# Designing an antibody against a cysteine methyltransferase

Our target is a cysteine methyltransferase from the Microgenomates group, possibly just one domain of it.

Target sequence: MKQLHNKNQEVFNLIARIPKGKVTTYGALASKINTSARAVGTILHSNPDPQRYPCHRVVRSDGSLATGYAFGGKQEQMRKLKEEGVVFKHGRVVL

Starting antibody Fv: VH: EVQLVESGGGLMRPGGSLKLSCAASGFPFSDYYMSWVRQTPEKRLEWVAYINPDGGNTYYADTEKGRFTISRDNAKNTLYLQLSSLKIEDTAMYYCVRQYTSPIFIYYWGQGTSVTVSS VL: DIKMTQSPSSMYASLGERVTFTCKASQDIYGFLSWFQQRPGKSPKTLIYRSDKLADGVPSRFSGSGSGQDYSLTISSLEYEDMGVYFCLQDLEIPLTFGGGTKLELK

Folding the sequences together gives this model.
């Protein structure tokens, strides 16, 4: 249980450092903390403070948005990213 | 007051090269996405390219990629468009455009510089 | 690529009338649409961004509306200086694409 709490905070600390206009992927985060992309997705869904921990800046490796973004779904994630200067092509973030 | 002043247009033959410039003033140039948009003789508007604030990311319309290069010099508050391998279809008025960064949208247009490509 | 369709290519209206321009996208663009005015001999000018937000200095007689694929620009009471060509643009994704424009003429 302590190990699980440490991974949660490690993910939140990593995404807190993603600047406005930039993104990372579930897989890149998973590699940094030695876990699965699915586990990262579960951790991000439990985000206690989306202003401090900008989980909207986490996308799939092909640039697509996850359907389960906790703070308003795929459309709201897209709006937040567009407002931050993220570029889209064919419905995907240009990585 | 925001000003965008394009220059460097002219009459060219097919296959030629030309570098357009846009002198920007009245705003913090390095904070903004900048674009080139052209208007054909038929009055159609076509997006050509845009470049992010620090110049590290460039984006092109598919038909112009590989022939055109967008760049910026933030120390000189200047946007550039290098046109190479010019075709008759590149004949247009070329506009320098400032996009608002958050949210991104086209906001301010320059006066344009004319490029004519003919045999 | 997202295609933007504006029709008709020209319309006629009298001073003081309500005028509505339409623009259709080939797919949902989620309100990422702008409207521009080009007066004769001038550069384009931004009127509306994000489908319904008025740009600074644009008179309140202009308004935008729409969602999904279907968007409109309305002039509540036409004035002489409103003559020109009106273009829409989607800025959801690259390539950015403009509609073909609608020319507004008196009479």
């Amino acid at each position: 249980m302590k190990q699980l709490h440490n991974k949660n905070q490690e993910v939140f600390n990593l995404i807190a450092r993603i600047p406005k206009g930039k993104v990372t992927t579930y897989g890149a985060l998973a590699s940094k903390i030695n876990t699965s992309a699915r586990a990262v997705g579960t951790i991000l869904h439990s985000n206690p403070d989306p202003q401090r921990y900008p989980c909207h800046r986490v996308v799939r490796s092909d640039g697509s948005l996850a359907t389960g973004y906790a703070f308003g779904g795929k459309q709201e994630q897209m709006r937040k990213l567009k407002e931050e200067g993220v570029v889209f092509k064919h419905g995907r973030v240009v990585l | 007051e925001v000003q965008l002043v394009e220059s460097g247009g002219g009459l060219m033959r097919p296959g030629g090269s030309l570098k357009l410039s846009c002198a920007a003033s009245g705003f913090p140039f390095s904070d903004y996405y900048m674009s080139w948009v052209r208007q054909t003789p038929e009055k159609r508007l076509e997006w050509v390219a845009y470049i992010n604030p620090d110049g590290g990311n460039t984006y092109y319309a598919d038909t112009e990629k590989g022939r055109f290069t967008i760049s910026r010099d933030n120390a000189k508050n200047t946007l550039y468009l290098q046109l190479s391998s010019l075709k008759i279809e590149d004949t247009a008025m070329y506009y320098c455009v400032r996009q608002y960064t958050s949210p991104i949208f086209i906001y301010y247009w320059g006066q344009g510089t004319s490029v004519t490509v003919s045999s | 690529d997202i295609k933007m369709t504006q029709s008709p290519s020209s319309m006629y209206a009298s001073l003081g009338e309500r005028v509505t321009f339409t623009c259709k996208a080939s797919q949902d663009i989620y309100g990422f649409l702008s409207w521009f005015q080009q007066r004769p001999g001038k550069s384009p000018k931004t009127l509306i961004y994000r489908s319904d937000k008025l740009a600074d200095g644009v008179p309140s007689r202009f308004s935008g509306s729409g969602s999904g694929q279907d968007y409109s620009l309305t002039i509540s009471s036409l004035e002489y200086e409103d003559m020109g060509v009106y273009f829409c643009l989607q800025d959801l994704e690259i390539p950015l694409t403009f509609g073909g424009g609608t020319k507004l003429e008196l009479k």

Each chain is numbered sequentially, and residues without a VH or VL label are the target's. Every structure and outcome here is a computer prediction, not a laboratory measurement.

## Round 1: VL I94Y

We begin in CDR-L3, where VL Ile94 lies against Val87 and Lys89 and forms a backbone-to-backbone hydrogen bond with Phe88. Tyrosine is predicted to weaken binding severely, so we keep isoleucine. The mutant cannot be placed reliably on the target; perhaps the ring is too bulky.

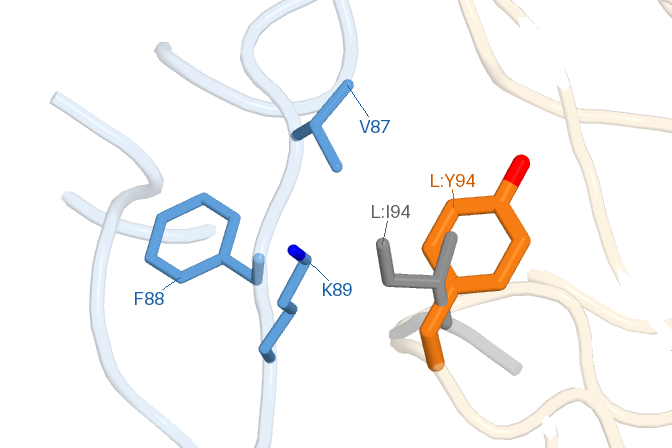
VL I94Y beside Val87, Phe88 and Lys89, with the old side chain gray, the new one orange and the target's residues blue. Throughout, dashed lines are the polar contacts of just the one model drawn; some don't hold up in repeat predictions, and the text doesn't count them.

## Round 2: VH Y50F

VH Tyr50, in CDR-H2, rests on Val87. The phenylalanine version is expected to be a stronger binder and becomes the working design. The contact persists, so this nonpolar spot probably prefers a ring without a hydroxyl.

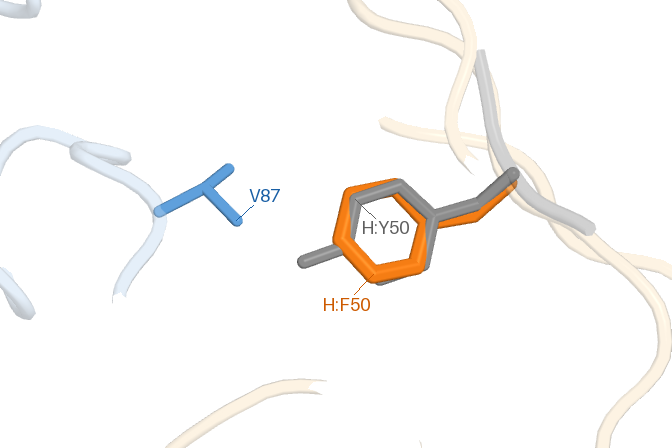
VH Y50F next to Val87.

## Round 3: VH Y59P

Further along CDR-H2, VH Tyr59 also meets Val87. Proline is predicted to impair binding, and tyrosine stays. Proline still reaches Val87, but VL Tyr30 loses Met78, suggesting that the small, rigid residue shifts the fit.

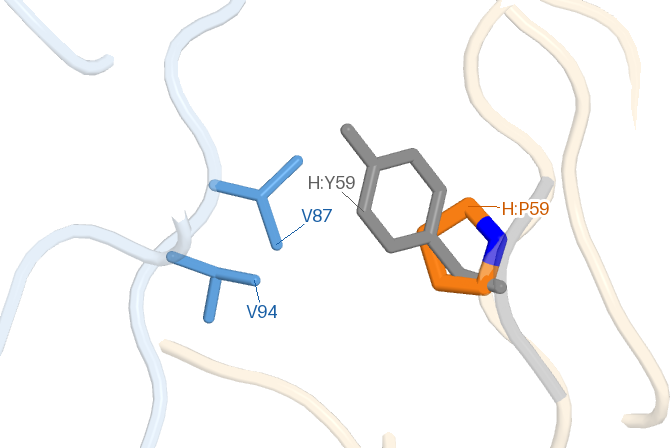
VH Y59P with Val87 and Val94.

## Round 4: VL L92P

In CDR-L3, VL Leu92 touches Met78, and its backbone hydrogen-bonds to Lys82. With proline we expect a weaker binder, so we discard it. Proline contacts Lys82 and bonds to the Phe88 backbone, but leaves Met78, while VL Asp91 loses its hydrogen bond to Lys82. The loop has probably been reshaped.

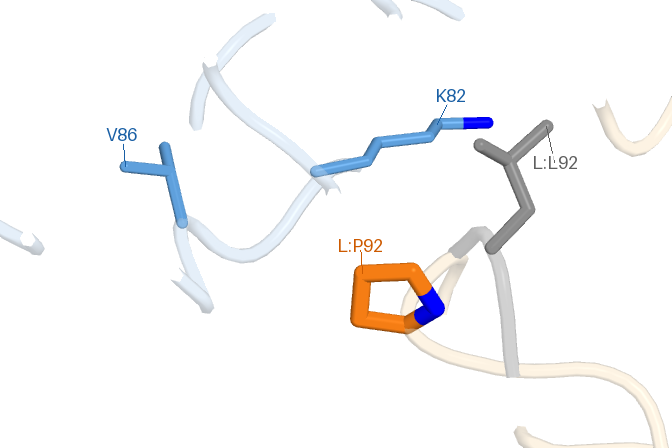
VL L92P near Lys82 and Val86, with the old binder laid onto the new pose.

## Round 5: VL F32W

VL Phe32, in CDR-L1, sits against Arg79 and Lys82. Tryptophan is predicted to improve binding, and we carry it forward. It covers Lys82 and Glu83. Its broader ring may suit these long helical side chains, even though VH Tyr33 stops pressing on Gly85 and VL Leu92 leaves Met78.

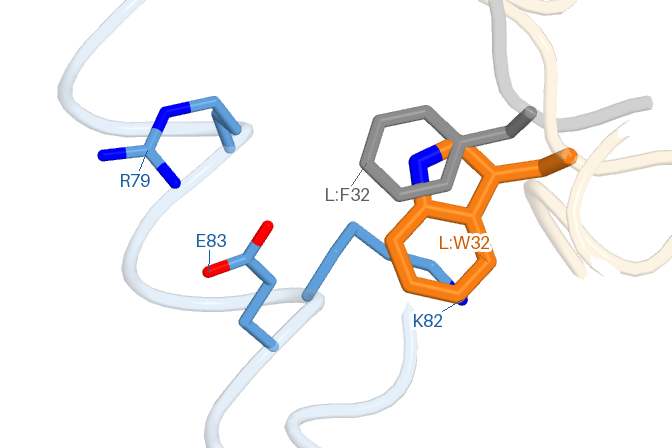
VL F32W with Arg79, Lys82 and Glu83.

## Round 6: VH Y33F

In CDR-H1, VH Tyr33 hydrogen-bonds to the Gly85 backbone. Phenylalanine leaves predicted binding about the same, and we retain tyrosine. The ring now leans on Gly85, which may offset the missing bond.

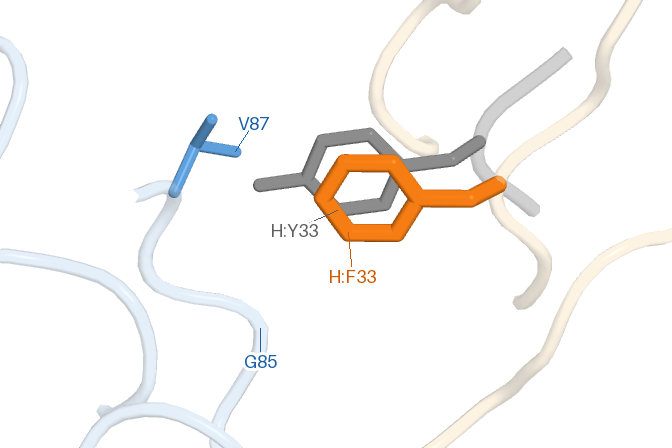
VH Y33F near Gly85 and Val87.

## Round 7: VL I94Q

Now glutamine replaces VL Ile94, which touches Val87 and Lys89 and bonds to Phe88. This is expected to be a much weaker binder, so we drop it. Val87 and the backbone bond remain, but the Lys89 contact goes, and VL Trp32 loses Glu83. A flexible, polar side chain probably fills this space poorly.

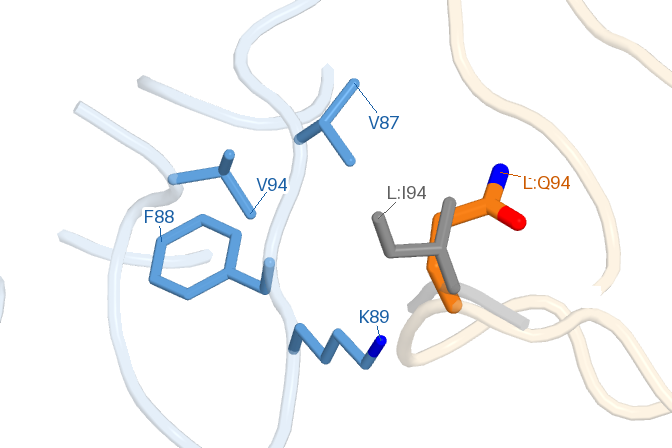
VL I94Q among Val87, Phe88, Lys89 and Val94.

## Round 8: VL R50N and VL L92Y

VL Arg50, in CDR-L2, forms a salt bridge with Glu83, while VL Leu92 touches and hydrogen-bonds to Lys82. Together, the mutations are predicted to impair binding greatly, and we keep neither. Tyrosine reaches Met78 and preserves the hydrogen bond, but asparagine makes no lasting contact, and VL Trp32 also loses Glu83. The broken salt bridge is a plausible cause, though we cannot separate the mutations.

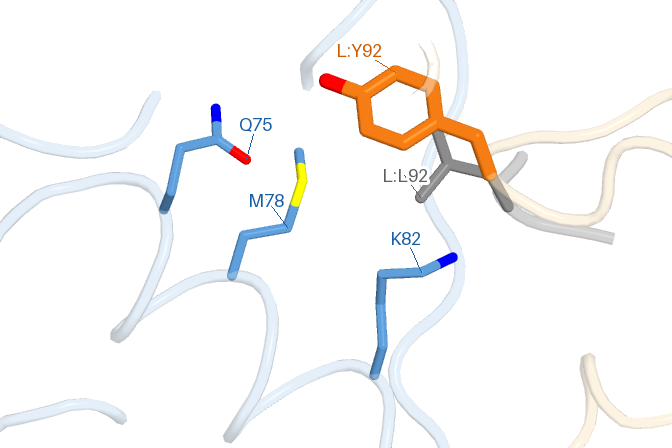
VL L92Y with Gln75, Met78 and Lys82.

## Round 9: VL I94L

What about swapping VL Ile94, between Val87 and Lys89 and bonded to Phe88, for its isomer leucine? The change is predicted to weaken binding sharply, so isoleucine stays. Leucine holds Val87 and the backbone bond but misses Lys89. Hydrophobicity alone seems insufficient: isoleucine branches close to the backbone, a shape that leucine, glutamine and tyrosine all lack.

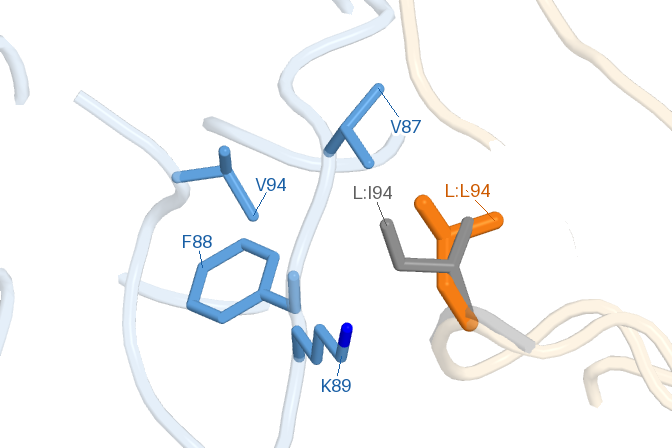
VL I94L among Val87, Phe88, Lys89 and Val94.

## Round 10: VH Y100H

In CDR-H3, VH Tyr100 lies on Gly85 and hydrogen-bonds to its backbone. Histidine makes little difference to predicted binding, and the working design stands. It only grazes Gly85, so tyrosine's contacts there appear dispensable.

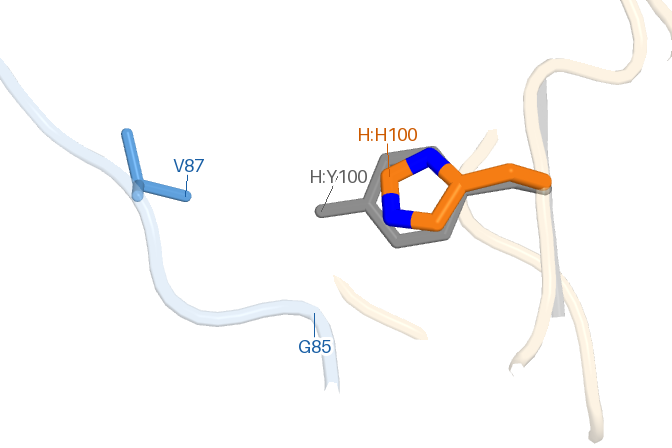
VH Y100H near Gly85 and Val87.

## Round 11: VH D54E and VL L92F

VH Asp54, in CDR-H2, has no consistent partner, and VL Leu92 touches and hydrogen-bonds to Lys82. The pair is predicted to strengthen binding, and both join the working design. The longer glutamate forms a salt bridge with Lys22, while phenylalanine adds Met78 to the Lys82 contacts. VH Tyr33 trades its Gly85 bond for contact with Val87. From this round alone, either mutation could be responsible.

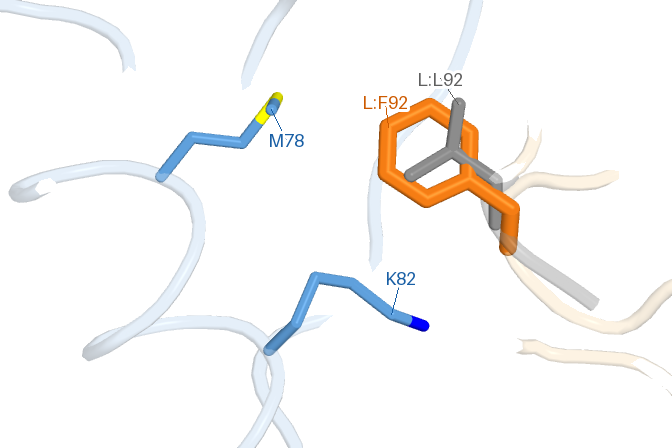
VL L92F with Met78 and Lys82.

## Round 12: VH D31S

VH Asp31, in CDR-H1, does not engage the target. With serine, expected binding is essentially unchanged, and we keep aspartate. Serine finds no partner either, as fits a position outside the interface.

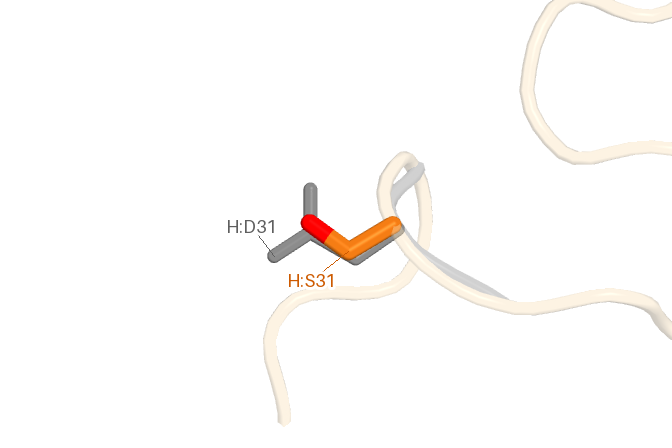
VH D31S, with no target residue close enough to draw.

## Round 13: VH N57D and VH P103G

VH Asn57, in CDR-H2, brushes Lys22, and VH Pro103, in CDR-H3, brushes Lys20. The double mutant is expected to be a weaker binder, and we set it aside. Aspartate gains a salt bridge to Lys22 and glycine a backbone bond to Glu83, but VH Ser102 loses Glu83 and Glu84. A loosened CDR-H3 may outweigh the gains.

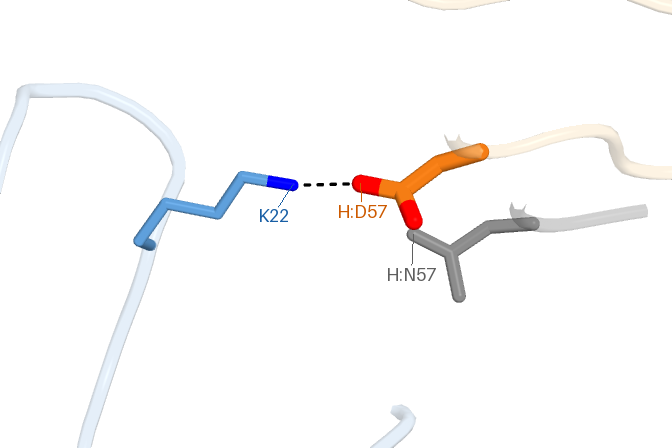
VH N57D next to Lys22.

## Round 14: VH P103G

Here we change only VH Pro103, with its light touch on Lys20. Glycine alone is predicted to impair binding, so proline remains. Glycine scarcely meets Glu83, and VH Ser102 again loses Glu83 and Glu84. Proline probably serves by holding its neighbor in place.

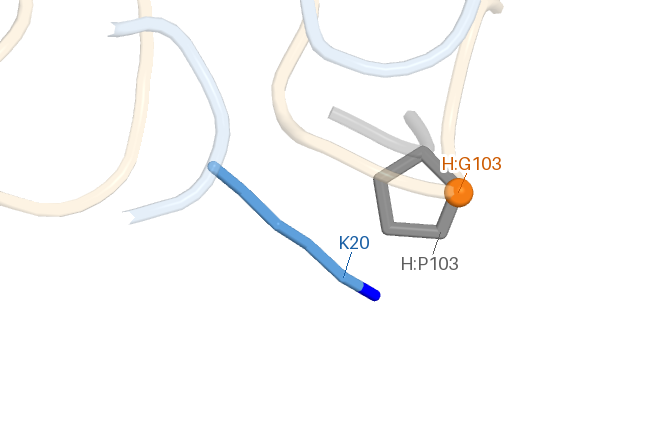
VH P103G near Lys20.

## Round 15: VH E54D

We return VH Glu54, salt-bridged to Lys22, to aspartate. Predicted binding stays roughly level, and we keep glutamate. Aspartate hardly reaches Lys22, so the bridge seems to add little. That points to VL Phe92 as the main source of the gain in round 11.

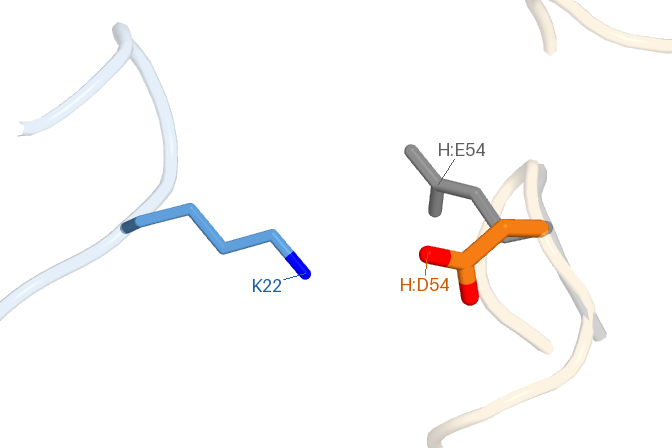
VH E54D next to Lys22.

## Round 16: VH Y100K

Next, lysine replaces VH Tyr100, which covers Gly85 and bonds to its backbone. This is predicted to weaken binding, and we reject it. Lysine still touches Gly85 but brings positive charge near Lys82, and VH Glu54 loses its salt bridge. Since the largely neutral histidine was tolerated, repulsion is the likely cause.

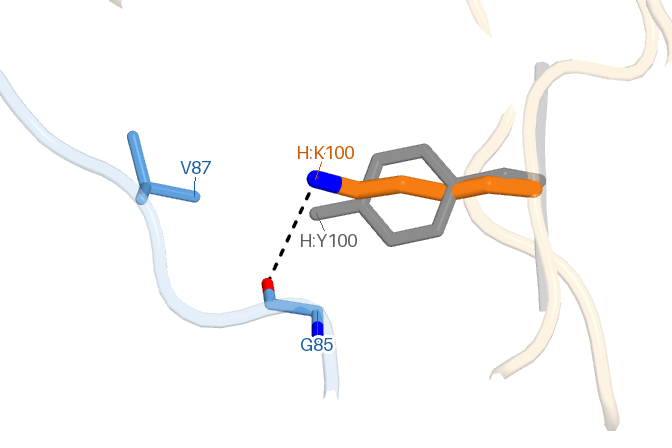
VH Y100K near Gly85 and Val87.

## Round 17: VH N57D and VL F92L

VH Asn57 skims Lys22, while VL Phe92 lies against Met78 and Lys82 and bonds to the latter. We expect a weaker binder from this combination, and adopt neither mutation. Aspartate bridges to Lys22 as VH Glu54 lets go, and leucine keeps Lys82 but loses Met78. That loss fits a role for phenylalanine, although the aspartate may also contribute.

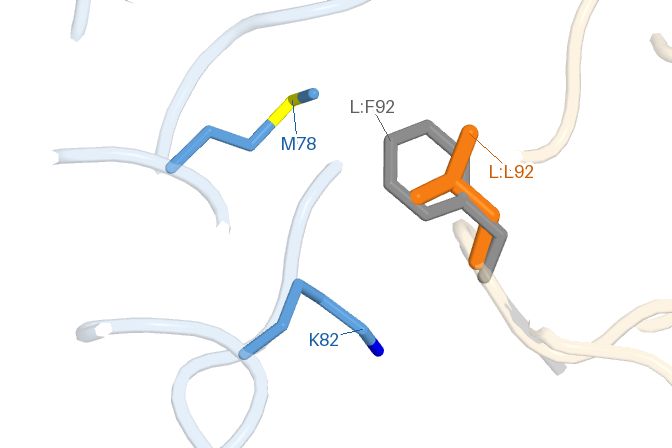
VL F92L with Met78 and Lys82.

## What this target wants

The best design is the one from round 11, carrying VH Y50F, VH D54E, VL F32W and VL L92F. It is expected to be a far stronger binder than the starting antibody, and its interface is modelled with confidence.

Final design: VH: EVQLVESGGGLMRPGGSLKLSCAASGFPFSDYYMSWVRQTPEKRLEWVAFINPEGGNTYYADTEKGRFTISRDNAKNTLYLQLSSLKIEDTAMYYCVRQYTSPIFIYYWGQGTSVTVSS VL: DIKMTQSPSSMYASLGERVTFTCKASQDIYGWLSWFQQRPGKSPKTLIYRSDKLADGVPSRFSGSGSGQDYSLTISSLEYEDMGVYFCLQDFEIPLTFGGGTKLELK

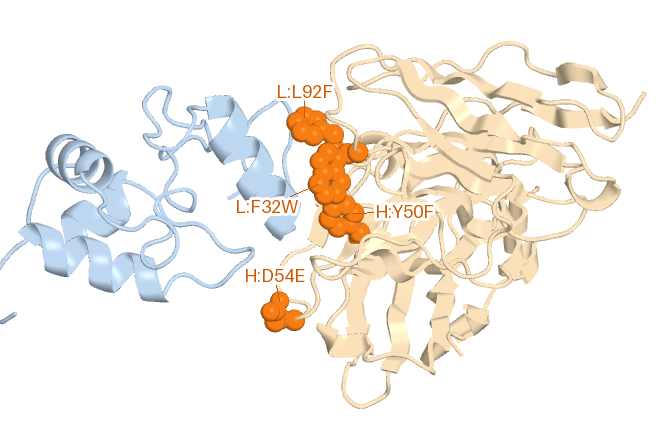
The whole final complex, with the target pale blue, the binder pale orange and side chains that differ from the start as orange spheres.

Along the target's loop from Gly85 to Gly91, the predictions favor a close nonpolar fit. VL Ile94 is the most demanding position tested, touching Val87 and Lys89 while bonding to the Phe88 backbone. Aromatic rings at VH 33, 50 and 59 surround Val87, with phenylalanine preferred at VH 50. VL Glu93 and VH Asp62 also hold this loop, but remain untested.

On the helix, the predictions favor large rings: VL Trp32 over Lys82 and Glu83, and probably VL Phe92 over Met78 and Lys82. They also support keeping VH Pro103 beside VH Ser102 and, less certainly, the salt bridge from VL Arg50 to Glu83.

They disfavor tyrosine, glutamine or leucine at VL 94, proline at VH 59 or VL 92, glycine at VH 103, and lysine at VH 100. Salt bridges to Lys22 bring no clear predicted benefit.